Target sequence: MAFTSRYYQVVELAEVDSTSRYLKTELSNGRLSGPLFCFAHHQTAGYGQRGRQWTQSTGSLTFSMALPFDGDIGTVPFISAQIALLIRQAMAETSDNTMLTVKWPNDVFLNAKKVAGCLIEMVTSPGSNPGNYLVIGIGVNLSPVAGNGFESEFVADLDQNGFLQRLSERLYHLFVSDERPVFNSIDWQKHDFFMPGQEVIVYHNESSKKGRYVGLDEMAQAIVDIEGRMEYYHSGAVSIRPL

Starting binder sequence: MAVSVSVEVVEDDGDGDATVRIRFGDDELTLTVPANETAEVDEDSEDDGWHLVLDVEYIVDDGASFVTITLLSLYRD

Backbone model:
């Protein structure tokens, strides 16, 4: 794929352990500086949050972006949810899929199954040019995923170059703006995987509670009505599933 | 949403460890993370009711070293 960008230096690799790890290493060594976009045709050790393995199929689109970031890391939860909205938007604009939704905290779904996800890491180095970077790893399923097709879906006929162009430009402008990144909770509501009032199960550690889903607030917290009490959940505190 | 969180790598103490300073609102903490290990930070702000969970990983690989921070949780009671 011949992807080029006016906003990012593009690195294309045949094979790598992780596009995110590659960018972190090159930034720390000073061999590259951002904004950077890294795409690999094959990723052997992809990872998600807390070291969860991201298993790449032959039809997956996996890539990472690195953007200079001197903002407050406390904004990352809002940024993560907004990135999911941008992925959904770019995907909807570059495919024939009509049922693309976002699922809290930061996943993109098609036909009630996950089709894309992202992981945001902040990177800093003691011994090099001292800029901070956000490294944003993104995976999109483009074909059936062996071994977990029950929990995963794919986007056939995605215009990959068009998708990458739209997504990367919008991400660049989200971070290079003079204003703080913001989360569009109204746009989230329009494309929410969950319906308002839908019965859900909230898992917290080893316990669960039934409730009715309300939506997200302006801080991207999930709001669930549990027996008449409005509960507000941040990412990482709970997982929410359909009943 | 009004709480700030910043992270700085302060020094390498000569043992291959990274010293990381975290500012969380008006609070500050310092931790040492051994090479190729992850430390979890799980802190409450004293006066504001904010709660913070971070993973801080110090990577040392083939002449490169860097700290990766993943924000896992940030909320107010």
């Amino acid at each position: 794929m011949a992807f080029t960008s006016r906003y990012y230096q593009v690195v294309e690799l045949a094979e790598v352990d992780s596009t995110s790890r590659y960018l972190k290493t090159e930034l720390s060594n000073g061999r590259l500086s951002g904004p950077l976009f890294c795409f690999a045709h094959h990723q052997t050790a992809g990872y998600g949050q807390r070291g969860r393995q991201w298993t790449q199929s032959t039809g997956s689109l996996t890539f990472s972006m690195a953007l200079p970031f001197d903002g407050d890391i406390g904004t990352v939860p809002f940024i993560s949810a907004q990135i999911a909205l941008l992925i959904r938007q770019a995907m909807a604009e570059t495919s024939d899929n009509t049922m693309l939704t976002v699922k809290w905290p930061n996943d993109v779904f098609l036909n009630a199954k996950k089709v894309a996800g992202c992981l945001i890491e902040m990177v800093t180095s003691p011994g090099s040019n001292p800029g901070n970077y956000l490294v944003i790893g993104i995976g999109v399923n483009l074909s059936p995923v062996a071994g977990n097709g029950f929990e995963s879906e794919f986007v056939a006929d995605l215009d990959q170059n068009g998708f990458l162009q739209r997504l990367s430009e919008r991400l660049y402008h989200l971070f290079v703006s003079d204003e703080r990144p913001v989360f569009n909770s109204i746009d989230w509501q329009k494309h929410d995987f969950f319906m308002p009032g839908q019965e859900v199960i909230v898992y917290h550690n080893e316990s669960s509670k039934k409730g009715r889903y309300v939506g997200l607030d302006e801080m991207a917290q999930a709001i669930v009505d549990i027996e008449g009490r409005m509960e507000y959940y941040h990412s990482g505190a709970v997982s929410i599933r359909p009943l | 949403m009004a709480v700030s969180v910043s992270v700085e790598v302060v020094e390498d103490d000569g043992d291959g460890d990274a010293t990381v300073r975290i500012r969380f609102g008006d609070d500050e903490l310092t931790l040492t993370v051994p090479a190729n290990e992850t430390a979890e930070v799980d802190e409450d702000s004293e006066d504001d009711g904010w709660h913070l969970v971070l993973d801080v990983e110090y990577i040392v690989d083939d002449g490169a070293s860097f700290v990766t921070i993943t924000l896992l949780s940030l909320y107010r009671d």

The target is a BPL/LPL catalytic domain-containing protein from Piscirickettsiaceae, and the binder is a 77-residue minibinder. At the site, the binder's sixth strand forms backbone hydrogen bonds with target Met122 and Thr124, while its first strand lies against the target loop holding Asp72, Ile73 and Gly74. Binder Glu40 and Asp55 both form salt bridges with target Arg50.

All structures and binding changes here are computed predictions, not laboratory observations. Each candidate is made from the baseline, the best design so far, and compared with it.

## Candidate 1: S65R

Q: What does S65R, a serine-to-arginine mutation in the binder's sixth strand, do?

A: It is predicted to strengthen binding. Like the serine, Arg65 only grazes target Ser28, Ser125 and Pro126, so its own contacts don't explain the gain. Elsewhere, binder Ser4 gains a hydrogen bond to target Asp72 and binder Leu74 meets target Pro77, while binder Ser73 loses its hydrogen bond to target His234. S65R joins the baseline.

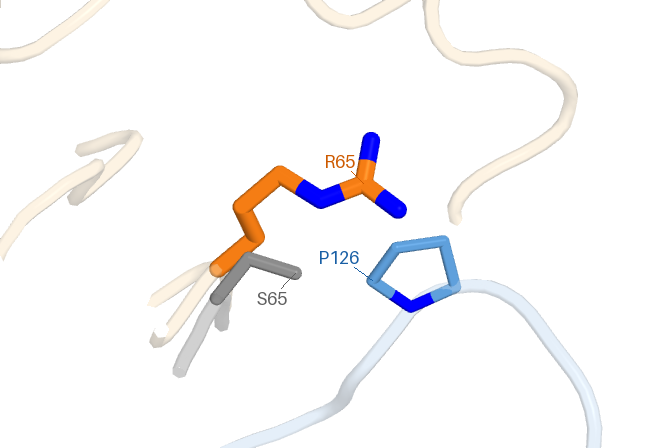
S65R near target Pro126, with the old side chain gray, the new one orange and the target blue. Only one of the repeated predictions is pictured each time, with dashes for its possible hydrogen bonds; the text follows the consensus of the predictions, so the two can differ.

## Candidate 2: R65F

Q: How does an aromatic ring fare at the same position, with R65F?

A: This candidate is inferior by the score. Phe65 skims the same target residues as arginine, and neighboring binder Ala64 loses contact with target Thr25. A hydrophobic ring probably has little to offer where it finds so little to lean on. Arg65 stays.

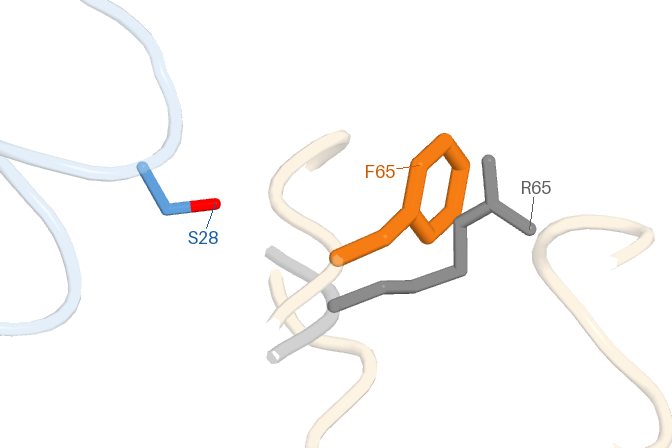
R65F beside target Ser28.

## Candidate 3: L54F+L74R

Q: What happens when L54F+L74R replaces leucines in the binder's fifth and sixth strands?

A: The pair is predicted to destabilize the complex severely. In the baseline, binder Leu54 brushes target Ile73, and binder Leu74 rests against target Gly74 and Pro77. The mutant cannot be placed reliably, so its contacts are unknown. Extra bulk at 54 or a charge against that nonpolar patch could be responsible.

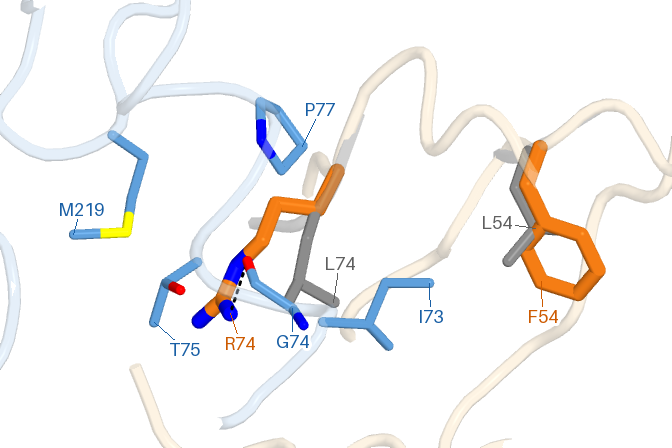
L54F+L74R with target Ile73, Gly74, Thr75, Pro77 and Met219.

## Candidate 4: W50V+L72T

Q: What comes of shrinking two binder side chains with W50V+L72T?

A: Predicted binding is about the same. In the fifth strand, binder Trp50 lies against target Met219, whereas valine makes no lasting contact. In the sixth, Thr72 only brushes target Gln49, where leucine sat snugly. Both large side chains appear dispensable, but the baseline stays as it is.

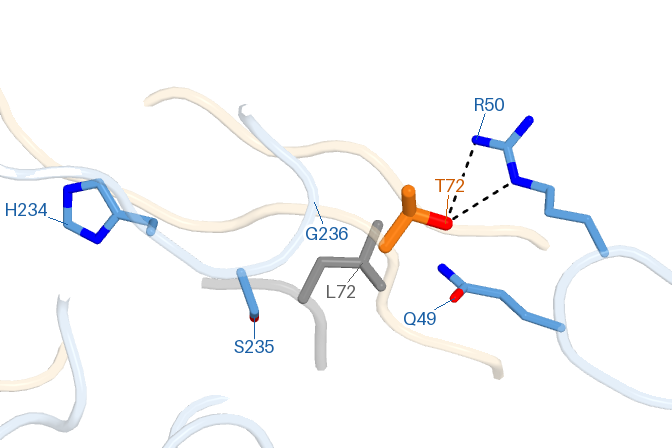
L72T among target Gln49, Arg50, His234, Ser235 and Gly236.

## Candidate 5: E40S

Q: What is the effect of E40S, which removes a negative charge from the binder's fourth strand?

A: The candidate is roughly level by the score and is not carried forward. Serine gives up the salt bridge to target Arg50 and hardly reaches that residue. Binder Asp55 still pairs with the same arginine, which may be why the loss costs so little.

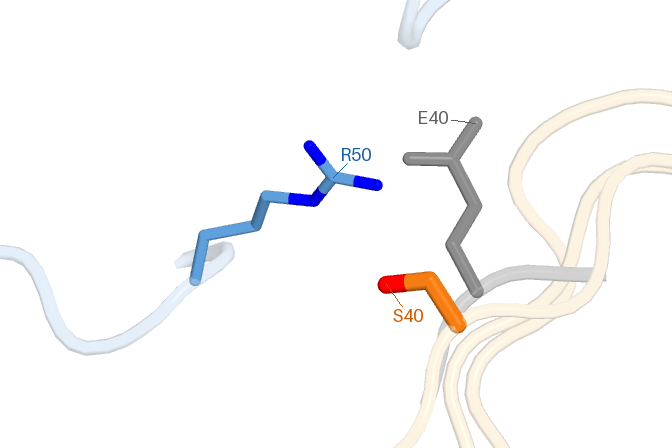
E40S next to target Arg50.

## Candidate 6: R65Y+L72S

Q: How do two new hydroxyl groups in the sixth strand, from R65Y+L72S, play out?

A: They are predicted to weaken binding. Binder Tyr65 touches target Pro126 and makes a backbone hydrogen bond to target Ser28, while binder Ser72 trades packing against target Gln49 for a hydrogen bond to Arg50. However, binder Ser4, Ala64 and Leu74 lose their respective contacts with target Asp72, Thr25 and Pro77. Those losses may outweigh the new bonds.

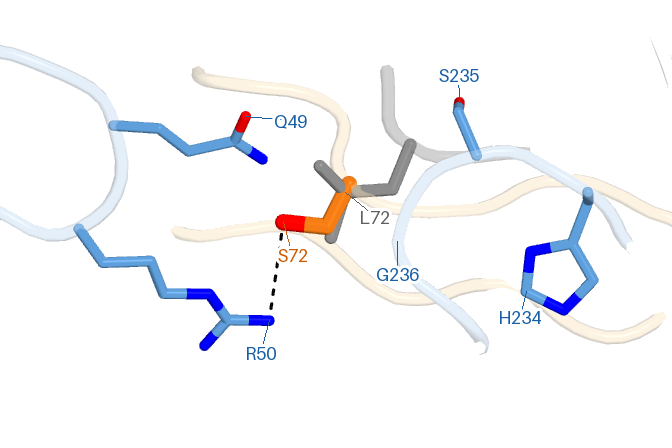
L72S with target Gln49, Arg50, His234, Ser235 and Gly236.

## Candidate 7: F66L+I69V

Q: What if F66L+I69V trims two hydrophobic residues in that strand?

A: The complex is predicted to be less stable. Binder Leu66 still meets target Lys24, Ser28 and Val123, and binder Val69 keeps both its backbone bond and its packing with target Met122. Smaller side chains may fill these spots less well. Contacts also vanish elsewhere, including a salt bridge from binder Asp61 to target Arg21.

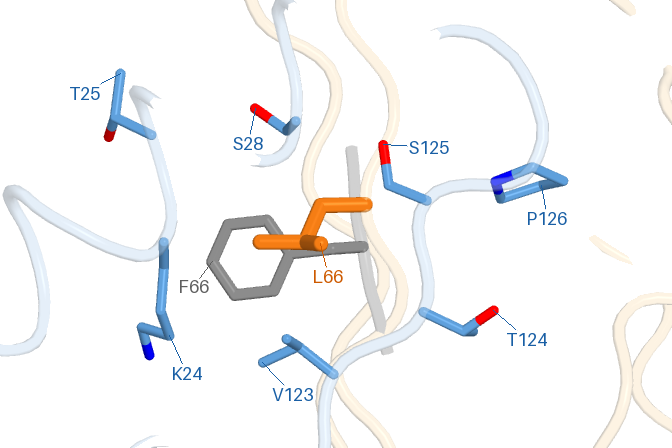
F66L near target Lys24, Ser28 and Val123.

## Candidate 8: V9L+L74H

Q: Where does V9L+L74H, altering the first and sixth strands, leave the design?

A: It is inferior to the baseline by the score. Binder Leu9 keeps valine's contact with target Pro126. Binder His74 stays against target Gly74 and Pro77, adding a hydrogen bond to the glycine's backbone, but binder Val7 parts from target Met122. That loss, or a polar ring replacing leucine, could account for the result.

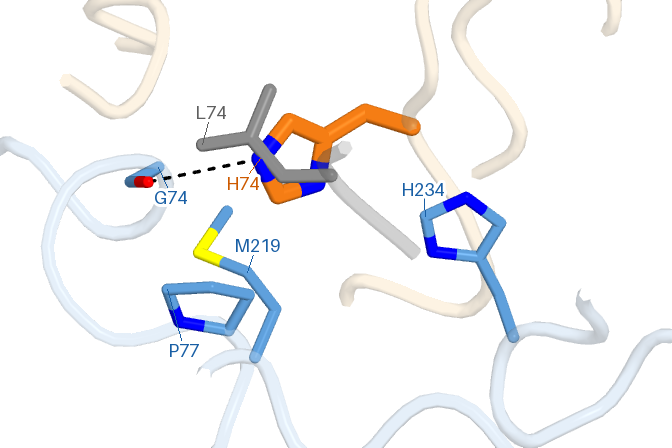
L74H with target Gly74, Pro77, Met219 and His234.

## Candidate 9: S6T+S45R

Q: What follows from S6T+S45R, which replaces serines in the first and fourth strands?

A: The pair is predicted to stabilize the complex. Binder Ser6 only grazed target Gly71, but threonine, with its extra methyl group, settles against target Asp72. Binder Val9 also reaches target Ser125, and binder Ser73 regains its hydrogen bond to target His234. Position 45 has no stable target contact before or after, so Thr6 is the likelier contributor, though the pair doesn't separate them. Both mutations join S65R in the baseline.

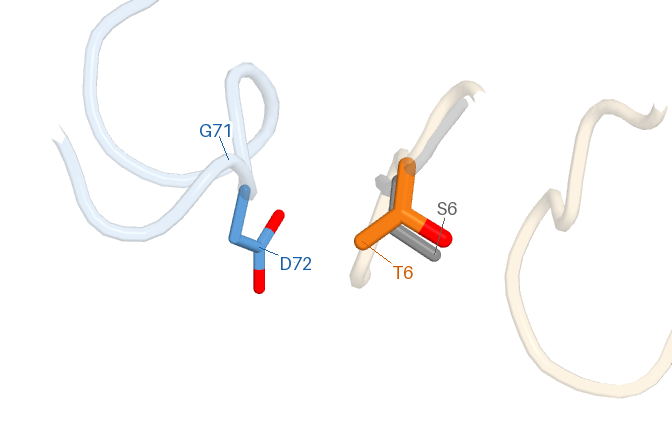
S6T beside target Gly71 and Asp72.

## Candidate 10: R65K

Q: How does R65K, exchanging one positive side chain for another, compare?

A: It is predicted to leave binding essentially unchanged, and Arg65 is retained. Lysine sits more firmly against target Pro126, and binder Asp61 forms a salt bridge with target Arg21. Since lysine matches arginine while serine and phenylalanine trail it, this position seems to prefer a long, positively charged side chain.

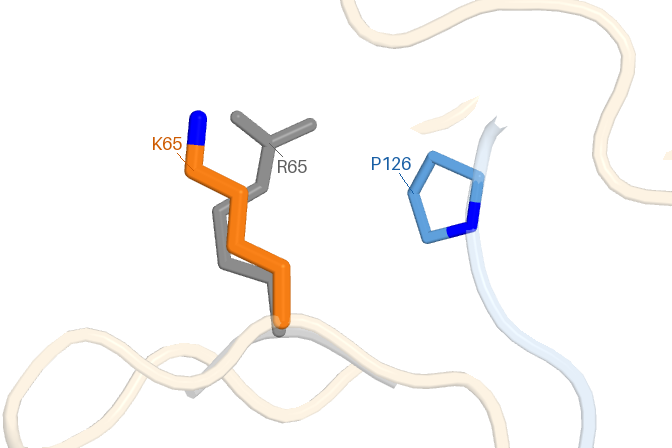
R65K near target Pro126.

## Candidate 11: T6D

Q: What does T6D do by putting a carboxylate in the first strand?

A: The mutation is predicted to weaken binding. Binder Asp6 loses threonine's contact with target Asp72, and the hydrogen bond from binder Ser4 to that residue goes too. Repulsion between the two aspartates is a plausible cause, along with the missing methyl group.

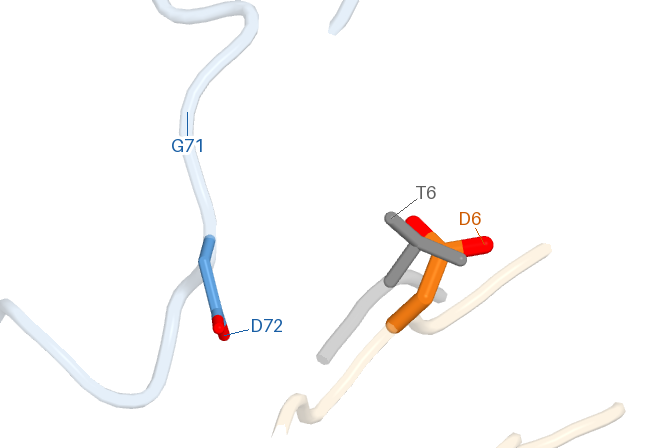
T6D with target Gly71 and Asp72.

## Candidate 12: V5A

Q: And V5A, which shortens the neighboring binder side chain?

A: It is far inferior by the score. Binder Val5 makes backbone hydrogen bonds to target Asp72 and Ile73 while nestling against Ile73 and Gly74. With alanine, no trustworthy bound arrangement emerges. Alanine could make the same backbone bonds, so valine's branched side chain probably matters, both for packing and for its tendency to form strands.

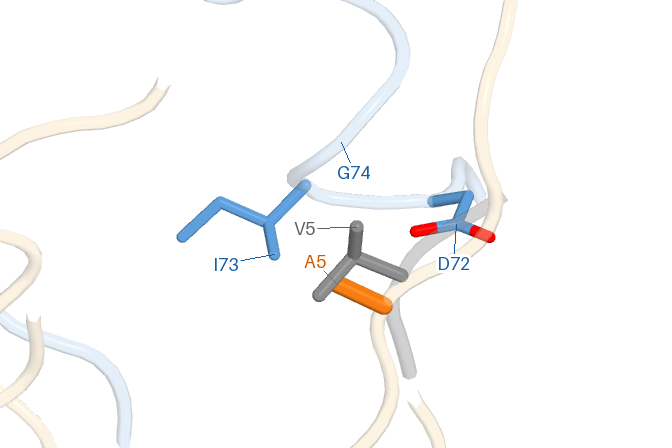
V5A at target Asp72, Ile73 and Gly74.

## Candidate 13: R65P+F66L

Q: How does the sixth strand take the adjacent mutations R65P+F66L?

A: Together they are predicted to destabilize the complex. Binder Pro65 keeps only glancing contacts, binder Leu66 loses target Val123, and binder Glu57 comes near the like-charged target Glu121. Proline removes a positive charge and suits strands poorly, so either mutation could contribute.

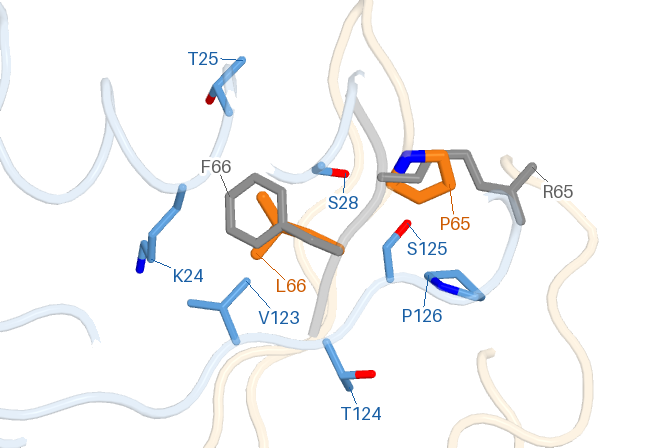
R65P+F66L with target Lys24, Ser28, Val123 and Pro126.

## Candidate 14: E40K+L71F

Q: What results when E40K+L71F reverses a charge and enlarges a sixth-strand residue?

A: Binding is predicted to weaken. Binder Lys40 cannot keep the salt bridge to target Arg50, and binder Phe71 leaves leucine's place against target Ile73 and Pro77 for Gly236. Losing the bridge was tolerated in E40S, which points toward the displaced ring, although a positive charge at 40 may carry its own cost.

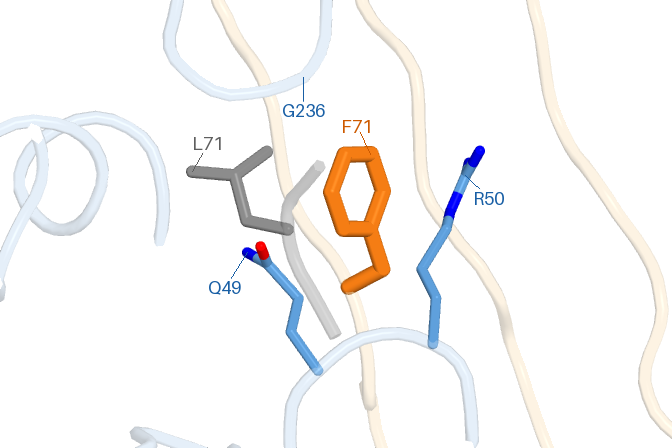
L71F with target Gln49, Arg50 and Gly236, the old binder overlaid on the new pose.

## Candidate 15: A64S+L71T

Q: What about A64S+L71T, making two sixth-strand positions more polar?

A: This pair is predicted to weaken binding greatly. Binder Ser64 only skims target Thr25, where alanine fitted closely. Binder Thr71 loses target Pro77 and scarcely reaches Ile73. Giving up leucine's hydrophobic contact is a likely cause, but neither mutation is tested alone.

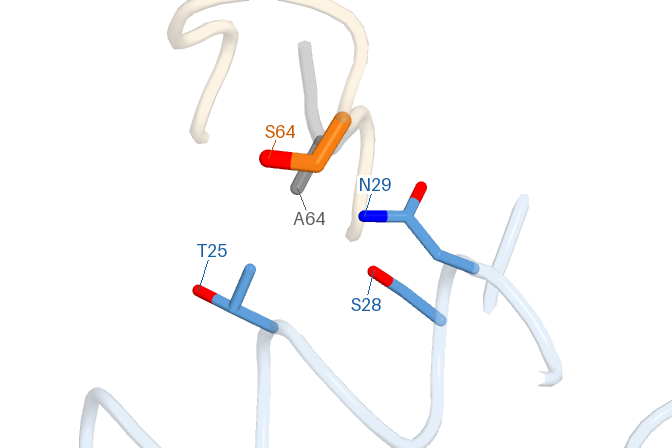
A64S near target Thr25, Ser28 and Asn29.

## Candidate 16: A64E

Q: How does the design respond to A64E, a longer, acidic side chain?

A: The mutation is predicted to destabilize the complex. Binder Glu64 keeps the contact with target Thr25 and adds Asn29, so the contacts alone don't explain the decline. Holding a charged group against the target may cost more in lost hydration than it returns.

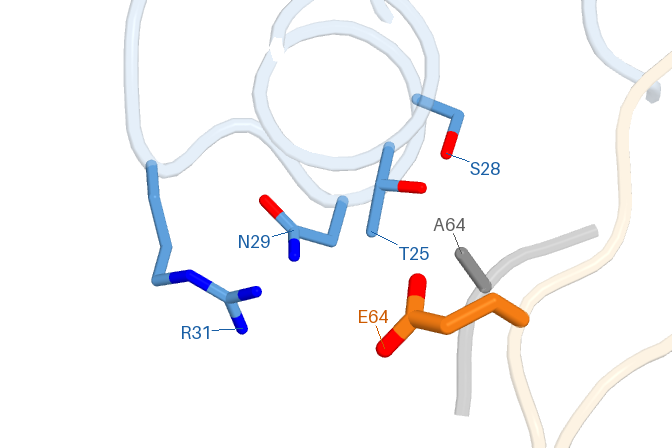
A64E with target Thr25, Ser28, Asn29 and Arg31.

## What the predictions favor

The best design is candidate 9, carrying S6T+S45R+S65R, and it is far superior to the start by the score.

Its sequence: MAVSVTVEVVEDDGDGDATVRIRFGDDELTLTVPANETAEVDEDREDDGWHLVLDVEYIVDDGARFVTITLLSLYRD

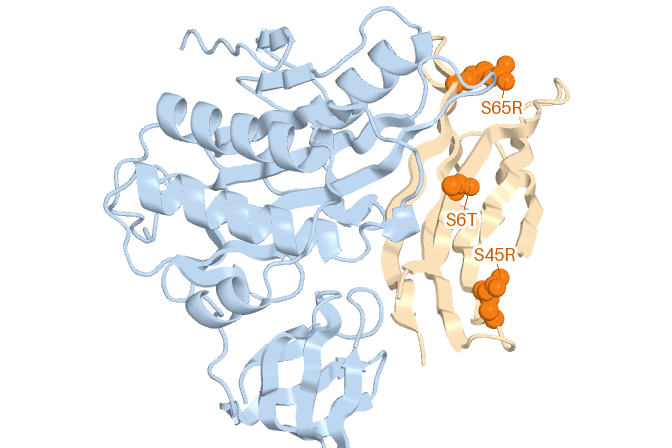
The final complex, with the target pale blue, the binder pale orange and the mutated side chains as orange spheres.

The interface is modelled with confidence and rests mainly on two binder strands. Val5 pairs its backbone with target Ile73, while binder Val67 and Ile69 pair with target Thr124 and Met122.

Around those bonds, the predictions favor well-fitted hydrophobic side chains. The clearest case is binder Val5. Binder Leu71 and Leu74, covering the target's Ile73, Gly74 and Pro77 patch, also look worth keeping, as do binder Phe66 and Ile69, though that evidence comes from paired mutations. At the binder's edges, the preferences are threonine at 6, alanine at 64, and arginine or lysine at 65. Binder positions 40, 50 and 72 tolerate some smaller residues.

The predictions argue against shrinking binder Val5, placing acids at 6 or 64, putting a ring at 65, or trading the leucines at 71 and 74 for polar residues, even when the trade adds a hydrogen bond.